# Editing an antibody Fv against a Roadblock/LC7 domain protein

The starting design was an antibody Fv positioned on the strands and adjoining loops of a Roadblock/LC7 domain-containing protein from an Armatimonadota bacterium. All structures and binding outcomes here were computer predictions, not measurements.

Target sequence: MEVSVLEAISRMLHIAVEEQGSTLYVQVGDGTEVILRGEESERRILKGPQRVFDQLRSRLLHMARLPAHDPSITREGEILYLVDGQMHTFLFRETRSLLDSRSRLLTLRCLTVE

Starting design: VH: EVKLLESGPGLVQPSQTLSLTCTVSGFSLTSNSVSWVRQPPGKGLEWIAAILSDGREKYNSALKSRLSINRDTSKSQVFLKMNSLQTEDTAIYFCTRLLGVITLDYWGPGTMVTVSS VL: DIQMTQSPPSLSASLGDKVTITCQASQDIDRLLAWYQQKPGKAPRQLIRYANDLVLGTPSRFSGSGSGRDFSFSISNVASEDIASYYCLQTLTLMTFGAGTKLEIK

In silico complex, binder last:
Amino acid sequence: MEVSVLEAISRMLHIAVEEQGSTLYVQVGDGTEVILRGEESERRILKGPQRVFDQLRSRLLHMARLPAHDPSITREGEILYLVDGQMHTFLFRETRSLLDSRSRLLTLRCLTVE
Amino acid sequence: EVKLLESGPGLVQPSQTLSLTCTVSGFSLTSNSVSWVRQPPGKGLEWIAAILSDGREKYNSALKSRLSINRDTSKSQVFLKMNSLQTEDTAIYFCTRLLGVITLDYWGPGTMVTVSS
Amino acid sequence: DIQMTQSPPSLSASLGDKVTITCQASQDIDRLLAWYQQKPGKAPRQLIRYANDLVLGTPSRFSGSGSGRDFSFSISNVASEDIASYYCLQTLTLMTFGAGTKLEIK
Repeated sequence: MEVSVLEAISRMLHIAVEEQGSTLYVQVGDGTEVILRGEESERRILKGPQRVFDQLRSRLLHMARLPAHDPSITREGEILYLVDGQMHTFLFRETRSLLDSRSRLLTLRCLTVE
Repeated sequence: EVKLLESGPGLVQPSQTLSLTCTVSGFSLTSNSVSWVRQPPGKGLEWIAAILSDGREKYNSALKSRLSINRDTSKSQVFLKMNSLQTEDTAIYFCTRLLGVITLDYWGPGTMVTVSS
Repeated sequence: DIQMTQSPPSLSASLGDKVTITCQASQDIDRLLAWYQQKPGKAPRQLIRYANDLVLGTPSRFSGSGSGRDFSFSISNVASEDIASYYCLQTLTLMTFGAGTKLEIK
């Protein structure tokens, strides 16, 4: 069963607010996975078809105000998003490796001012 | 909890073939890549091979002709084979998780391999 | 293939000192460099990724900097538990460790 890209992003960002200090990883394995990683453990919070990865990536790049095409190995941007009536800032990072020209690792972390 | 555990023969004779197994838990081999790193006694770390989450194989260029890496995803195992062993191949062999093909974040305790007549 | 030149090969420091270790890549590797600590008889432990991003649980006295080809790793206020060997690792194309730096405390 597919979850819309917007629903997936909303769920990810809500979890990032609830679990501050943890990092969300969006990656491709056997399909698209979203992994929440804390200090000593991790858990998969979303799983979907492989085609969903490009959709998530495209939306997250747009939200972070990053261009779709960029030769940089590591790119970062900030995402502003309303969660439970409060505006939160998230650090988005995209990293690629020349080991696999298709591979992208996307990460999201809630930036706390506290 | 992510864990990796190496197993191997311990002692092997020169010219023989080394076979090592890495058993993983806490993640799927189709989700993350696994890498092998070795360390000769008293010396530094040397990356030797990786198998990516989609099954593609990567090798240290200096060792590539003697190496093969493969896996059984249903058993959560990664295998390393190294041919034509020499005494210089004596080392602790570690398996480690290669997250997103970008970083080595979890390591096994390592297994000692001694190549001696 | 990318070579990593790490220096110095060994350091001797007093408690409370600041020490700095460097790695130089043979080509631009962006920020795809990590730093590892290895205590005797143990597996390496990742301290820093993306050149300057402390892994959760890494004490704040550790820091990293650099991008491109030149990278530094520093320990401020060196403590006895910092006795270890330290390695950089590039992961842009294949993987290459620096030769390592052994830190001893006087």

Numbering is sequential along each chain. Heavy-chain CDR-H3 lay across target Y25, R37, T95 and L105, while CDR-H2 and light-chain CDR-L3 flanked the target S97–R102 loop. Each step was compared with the reference, the best design up to that point.

## Step 1: light-chain D53E and L92Q

Light-chain D53 (CDR-L2) formed a salt bridge with target R93, and light-chain L92 (CDR-L3) packed against target I73 and L98. The predicted effect on binding was positive, and this variant became the reference. Light-chain Q92 retained only the target L98 packing, but light-chain E53 bridged target R93 and R109, probably through its longer reach.

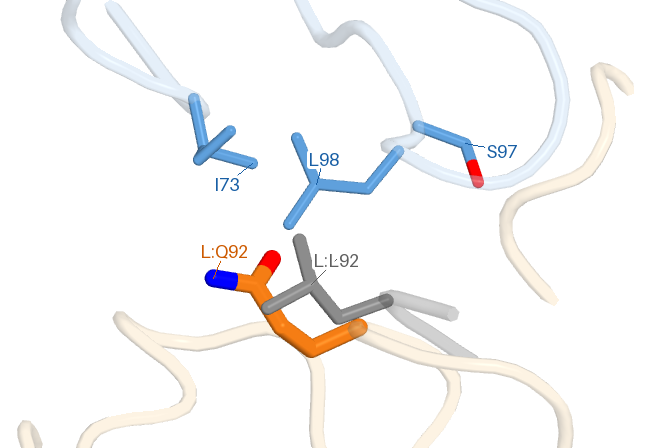
Light-chain L92Q beside target I73, S97 and L98, with the old side chain gray, the new one orange and target residues blue. In every panel, a dashed line is a polar contact in that particular model; the discussion ignores those that don't recur across predictions.

## Step 2: heavy-chain S31N and G100S, light-chain L94Q

Heavy-chain S31 hydrogen-bonded to target E33, heavy-chain G100 grazed target S97 and L105, and light-chain L94 touched target L99. With these edits, the modelled association deteriorated sharply. All three replacements made only glancing contacts, and none could be singled out as the cause.

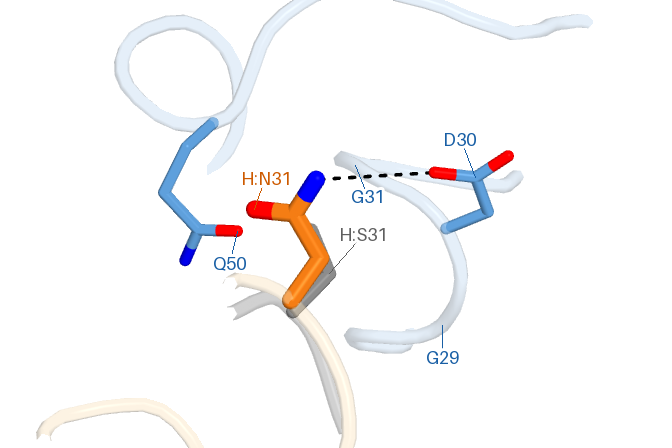
Heavy-chain S31N near target G29, D30, G31 and Q50.

## Step 3: heavy-chain L99V and I102T

In CDR-H3, heavy-chain L99 rested on target Y25 and L105, and heavy-chain I102 on target T95 and S97. The variant was expected to bind far less tightly than the reference. No reliable pose emerged, perhaps because both replacements offered less nonpolar surface.

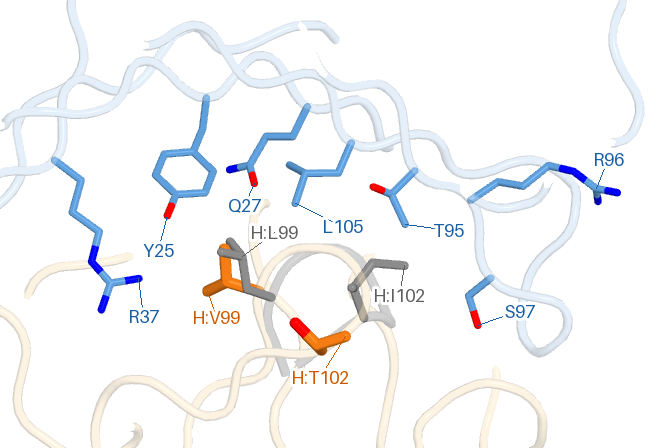
Heavy-chain L99V and I102T overlaid on the earlier pose, near target Y25, T95, S97 and L105.

## Step 4: heavy-chain D105E

Heavy-chain D105 (CDR-H3) packed against target R37 and paired with its charge. The edit disfavored predicted binding. The glutamate kept the salt bridge, but the pose shifted and contacts with target E33 and E42 were lost, suggesting that side-chain length mattered here.

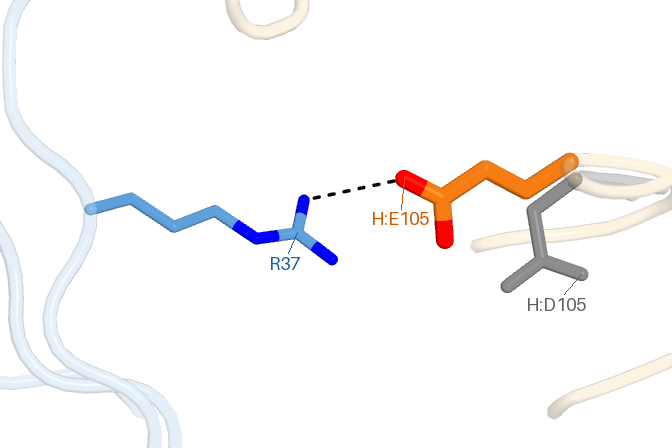
Heavy-chain D105E beside target R37.

## Step 5: heavy-chain S31V, light-chain R49K

Heavy-chain S31 and the light-chain framework residue R49 hydrogen-bonded to target E33 and Y25, respectively. The computed outcome was a strongly destabilized complex. Its geometry was uncertain, though loss of the serine hydroxyl may have contributed.

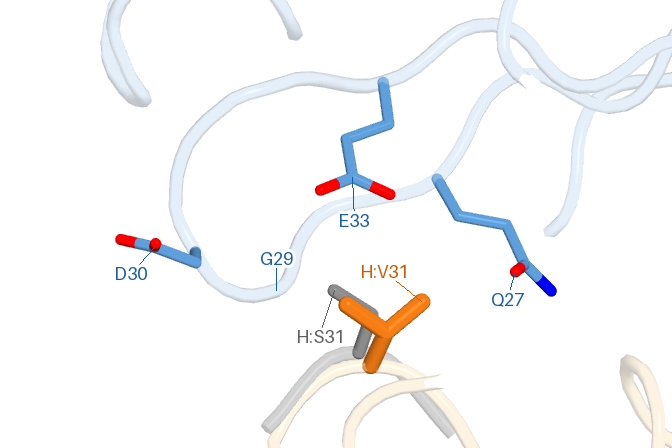
Heavy-chain S31V near target Q27, G29, D30 and E33.

## Step 6: heavy-chain F27M and L99I

Heavy-chain F27 (CDR-H1) had no consistent target contact, while heavy-chain L99 lay on target Y25 and L105. This variant was predicted to bind much less strongly. No dependable pose was found. Like valine earlier, isoleucine branches close to the backbone and may have fitted poorly, although neither was tested alone.

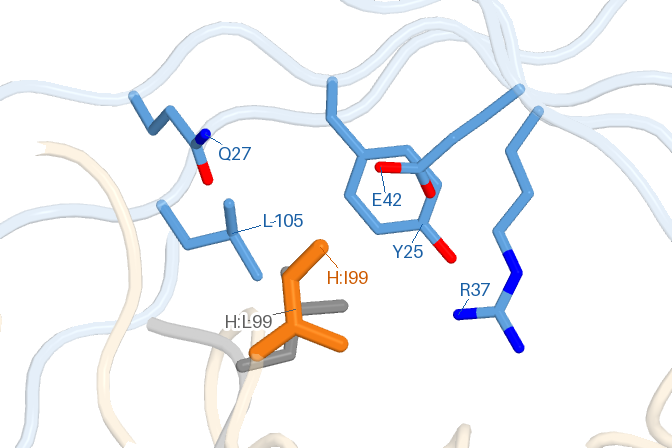
Heavy-chain L99I overlaid on the earlier pose, near target Y25, Q27 and L105.

## Step 7: heavy-chain R56L, light-chain D30S

Heavy-chain R56 (CDR-H2) formed a salt bridge with target D100, and light-chain D30 (CDR-L1) touched target I73. The predicted effect was strongly negative. The binder could not be placed reliably, possibly because leucine offered no charge to pair with target D100.

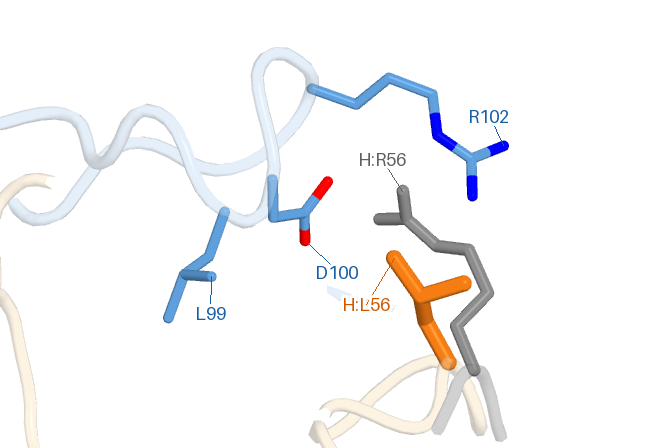
Heavy-chain R56L overlaid on the earlier pose, near target L99, D100 and R102.

## Step 8: heavy-chain G100S, light-chain R31T

Heavy-chain G100 lightly touched target S97 and L105, and light-chain R31 (CDR-L1) paired with target E76. The modelled association worsened markedly. No clear pose remained. Threonine could not form the salt bridge, and this second setback involving serine hinted that CDR-H3 needed glycine's small size or flexibility.

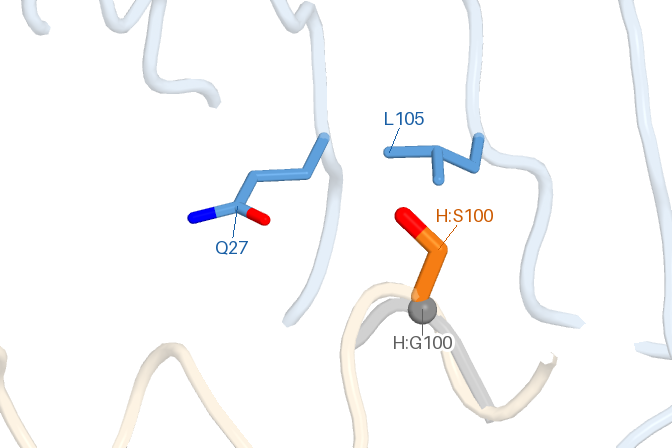
Heavy-chain G100S overlaid on the earlier pose, near target Q27 and L105.

## Step 9: heavy-chain L52R and R56Y

Both CDR-H2 residues contacted target D100, the leucine by packing and the arginine also by charge. The variant was expected to bind less tightly. Heavy-chain R52 took over the salt bridge and hydrogen-bonded to target S103, while the tyrosine made no lasting contact. CDR-H3 lost contacts with target S97, which may have outweighed those gains.

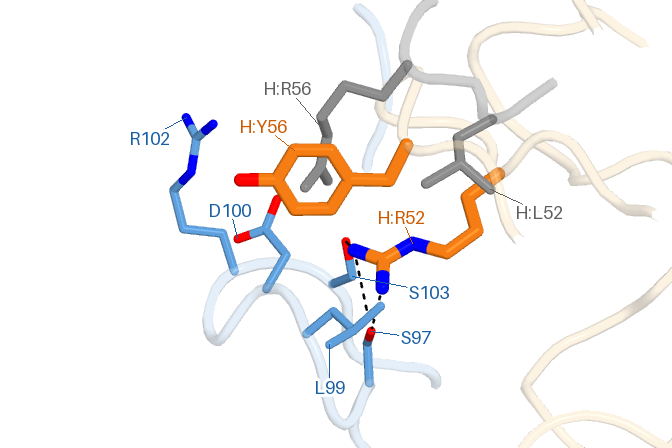
Heavy-chain L52R and R56Y near target S97, D100, R102 and S103.

## Step 10: heavy-chain L52K and D54W

Heavy-chain L52 packed against target D100, and heavy-chain D54 paired with target R102. These CDR-H2 edits strongly disfavored predicted binding. The pose was unresolved, but exchanging a charge partner for bulky tryptophan was a plausible cost.

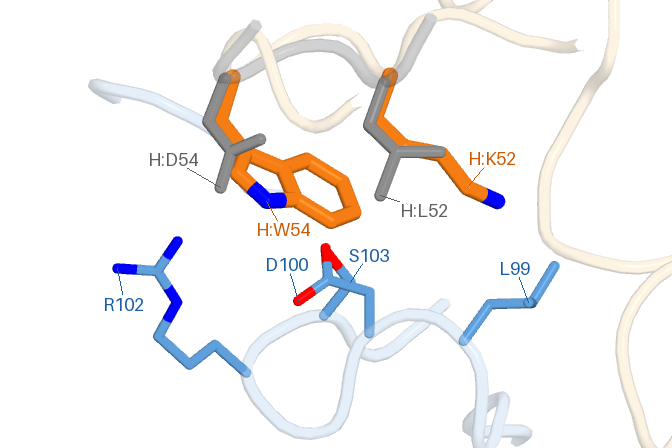
Heavy-chain L52K and D54W overlaid on the earlier pose, near target D100, R102 and S103.

## Step 11: heavy-chain S33R

Heavy-chain S33 (CDR-H1) made no regular contact with the target. The computed outcome was a more stable complex, and the edit was carried forward. The arginine formed a salt bridge with target D30 and hydrogen-bonded to its backbone and to target Q27. A long, positive side chain apparently reached an acidic loop that serine could not.

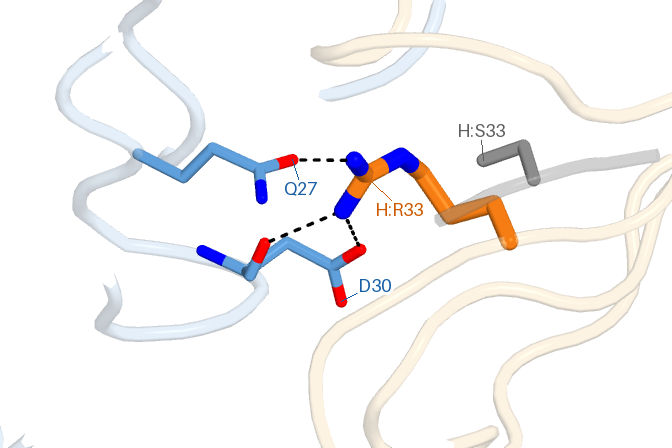
Heavy-chain S33R beside target Q27 and D30.

## Step 12: heavy-chain L98P, light-chain Y50D

Heavy-chain L98 (CDR-H3) brushed target L99, while light-chain Y50 (CDR-L2) lay against target T74 and R93. The variant was predicted to bind far less strongly. The aspartate paired with target R93, but the proline made no stable contact, and heavy-chain R33 lost hydrogen bonds. Proline may have distorted CDR-H3, or aspartate covered too little surface.

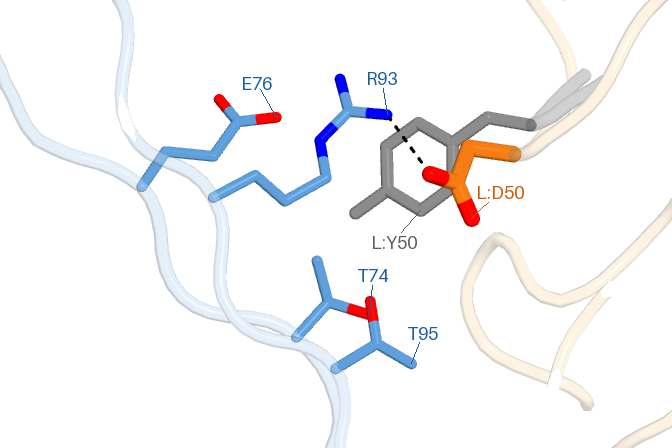
Light-chain Y50D near target T74, E76, R93 and T95.

## Step 13: heavy-chain R33S, I102T and D105G

Heavy-chain R33 engaged target Q27 and D30, heavy-chain I102 packed against target T95, R96 and L105, and heavy-chain D105 paired with target R37. The predicted effect was strongly negative. No convincing pose formed, probably because two salt bridges and nonpolar bulk were removed together.

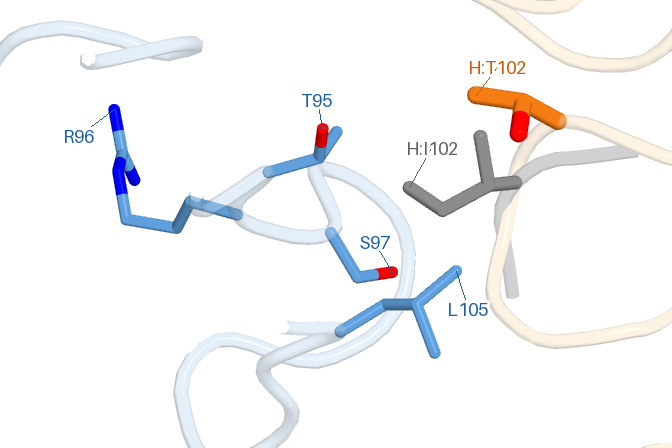
Heavy-chain I102T near target T95, R96, S97 and L105.

## Step 14: heavy-chain Y106W, light-chain Q92L

Heavy-chain Y106 (CDR-H3) rested on target R37, and light-chain Q92 now contacted target S97 and L98. The modelled association improved, and both edits entered the reference. The tryptophan added packing against target E40 and a hydrogen bond to target E42, while the restored leucine regained target I73. Either gain could have been responsible.

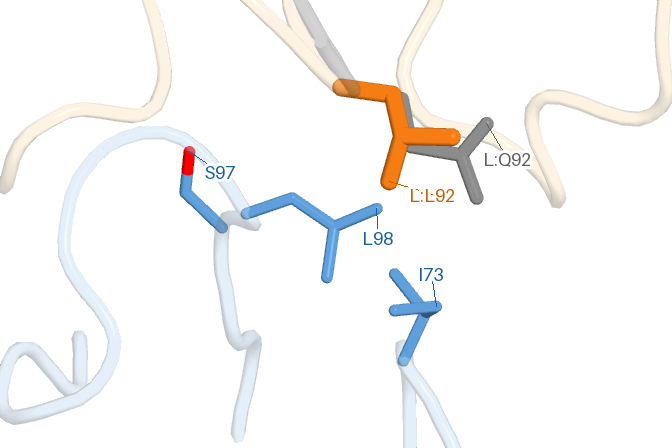
Light-chain Q92L beside target I73, S97 and L98.

## Step 15: light-chain Y50M, T93D and L94I

Light-chain Y50 packed against target R93 and T95, hydrogen-bonding to the latter. In CDR-L3, light-chain T93 and L94 skimmed target L98 and L99, respectively. The variant was expected to bind more tightly and became the reference. Methionine kept the packing without the hydrogen bond, aspartate settled against target L98, and isoleucine remained peripheral. New backbone hydrogen bonds from heavy-chain S31 and G100 suggested better overall seating.

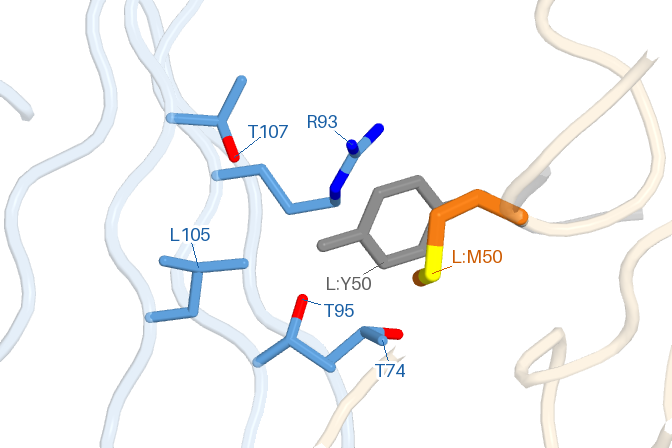
Light-chain Y50M near target T74, R93, T95 and L105.

## Step 16: heavy-chain L52G, light-chain E53F and L92S

Heavy-chain L52 touched target D30 and D100, light-chain E53 bridged target R93 and R109, and light-chain L92 covered target I73 and L98. The edits strongly disfavored predicted binding. No pose could be trusted, plausibly because two packing side chains and an acidic partner were lost at once.

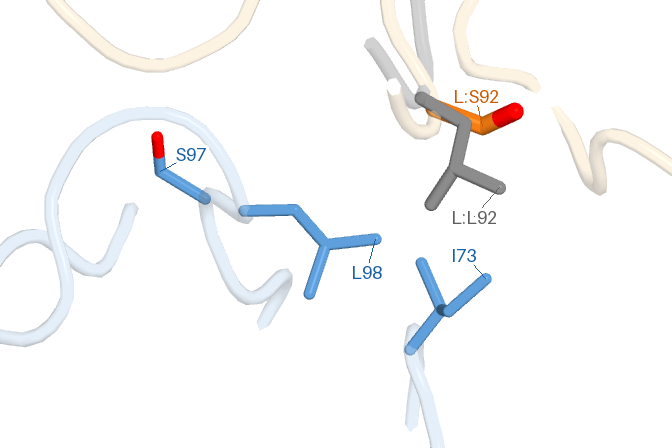
Light-chain L92S beside target I73, S97 and L98.

## Step 17: light-chain R49L and D93L

Light-chain R49 hydrogen-bonded to target Y25 near the similarly charged target R37, and light-chain D93 touched target L98. Computed stability was essentially unchanged, so the reference stayed. Light-chain L93 kept the packing, while light-chain L49 only grazed target Y25. Reduced repulsion may have offset the lost hydrogen bond.

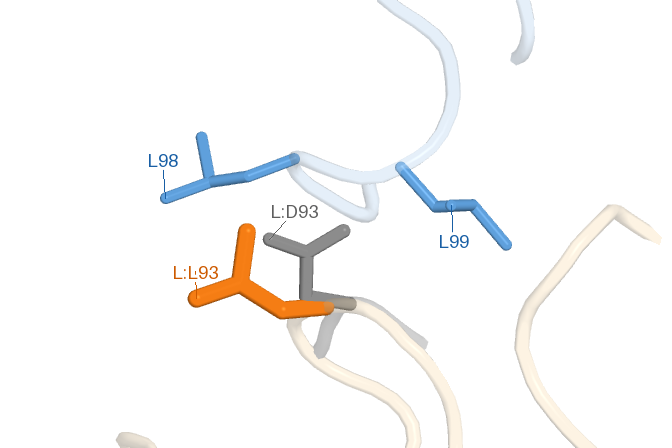
Light-chain D93L beside target L98 and L99.

## Step 18: heavy-chain R97L, light-chain R49L

Heavy-chain R97 (CDR-H3) paired with target E42, and light-chain R49 bonded to target Y25. The variant was predicted to bind much less strongly. The pose shifted, and neither leucine made a firm contact. Since light-chain R49L had been tolerated in step 17, the lost salt bridge was the likelier cause.

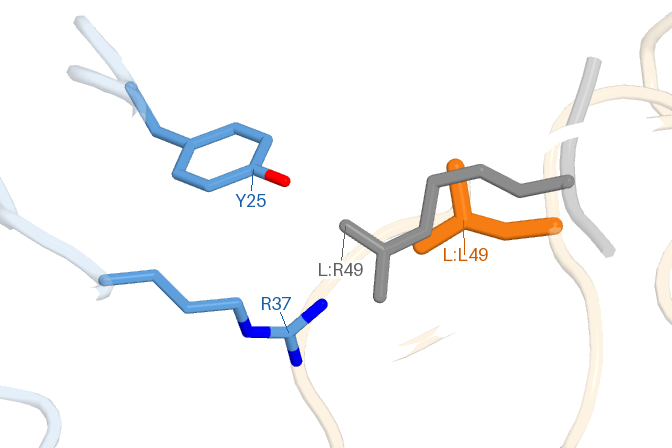
Light-chain R49L near target Y25 and R37.

## Final design

The best design came from step 15 and carried heavy-chain S33R and Y106W with light-chain Y50M, D53E, T93D and L94I. It was predicted to bind far better than the start, with a confidently modelled interface.

Final sequence: VH: EVKLLESGPGLVQPSQTLSLTCTVSGFSLTSNRVSWVRQPPGKGLEWIAAILSDGREKYNSALKSRLSINRDTSKSQVFLKMNSLQTEDTAIYFCTRLLGVITLDWWGPGTMVTVSS VL: DIQMTQSPPSLSASLGDKVTITCQASQDIDRLLAWYQQKPGKAPRQLIRMANELVLGTPSRFSGSGSGRDFSFSISNVASEDIASYYCLQTLDIMTFGAGTKLEIK

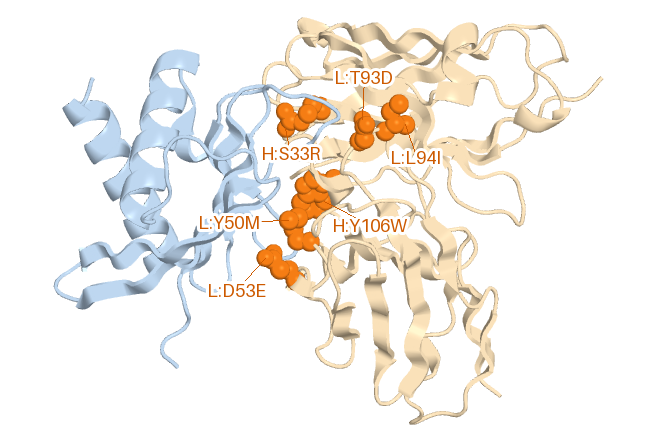
The final complex, with the target pale blue, the binder pale orange and side chains differing from the start as orange spheres.

## What the target wanted

The predictions favored a nonpolar center surrounded by matched charges, although only heavy-chain S33R and D105E were tested alone. Heavy-chain L99, V101 and I102 covered target Y25, T95, L105 and the S97 loop, with glycine retained at heavy-chain 100. Light-chain L92 covered target I73 and L98, while light-chain M50 and heavy-chain W106 supplied bulk against target R93 and R37, respectively.

Arginines suited heavy-chain 33, 56 and 97 and light-chain 31, facing target D30, D100, E42 and E76, respectively. Acidic residues suited heavy-chain 54 and 105, facing target R102 and R37, and light-chain 53, facing target R93 and R109. The predictions argued against removing these charges, lengthening heavy-chain D105, shrinking the nonpolar side chains, or replacing heavy-chain S31, L52 or L99. Light-chain 49 and 93 appeared more tolerant.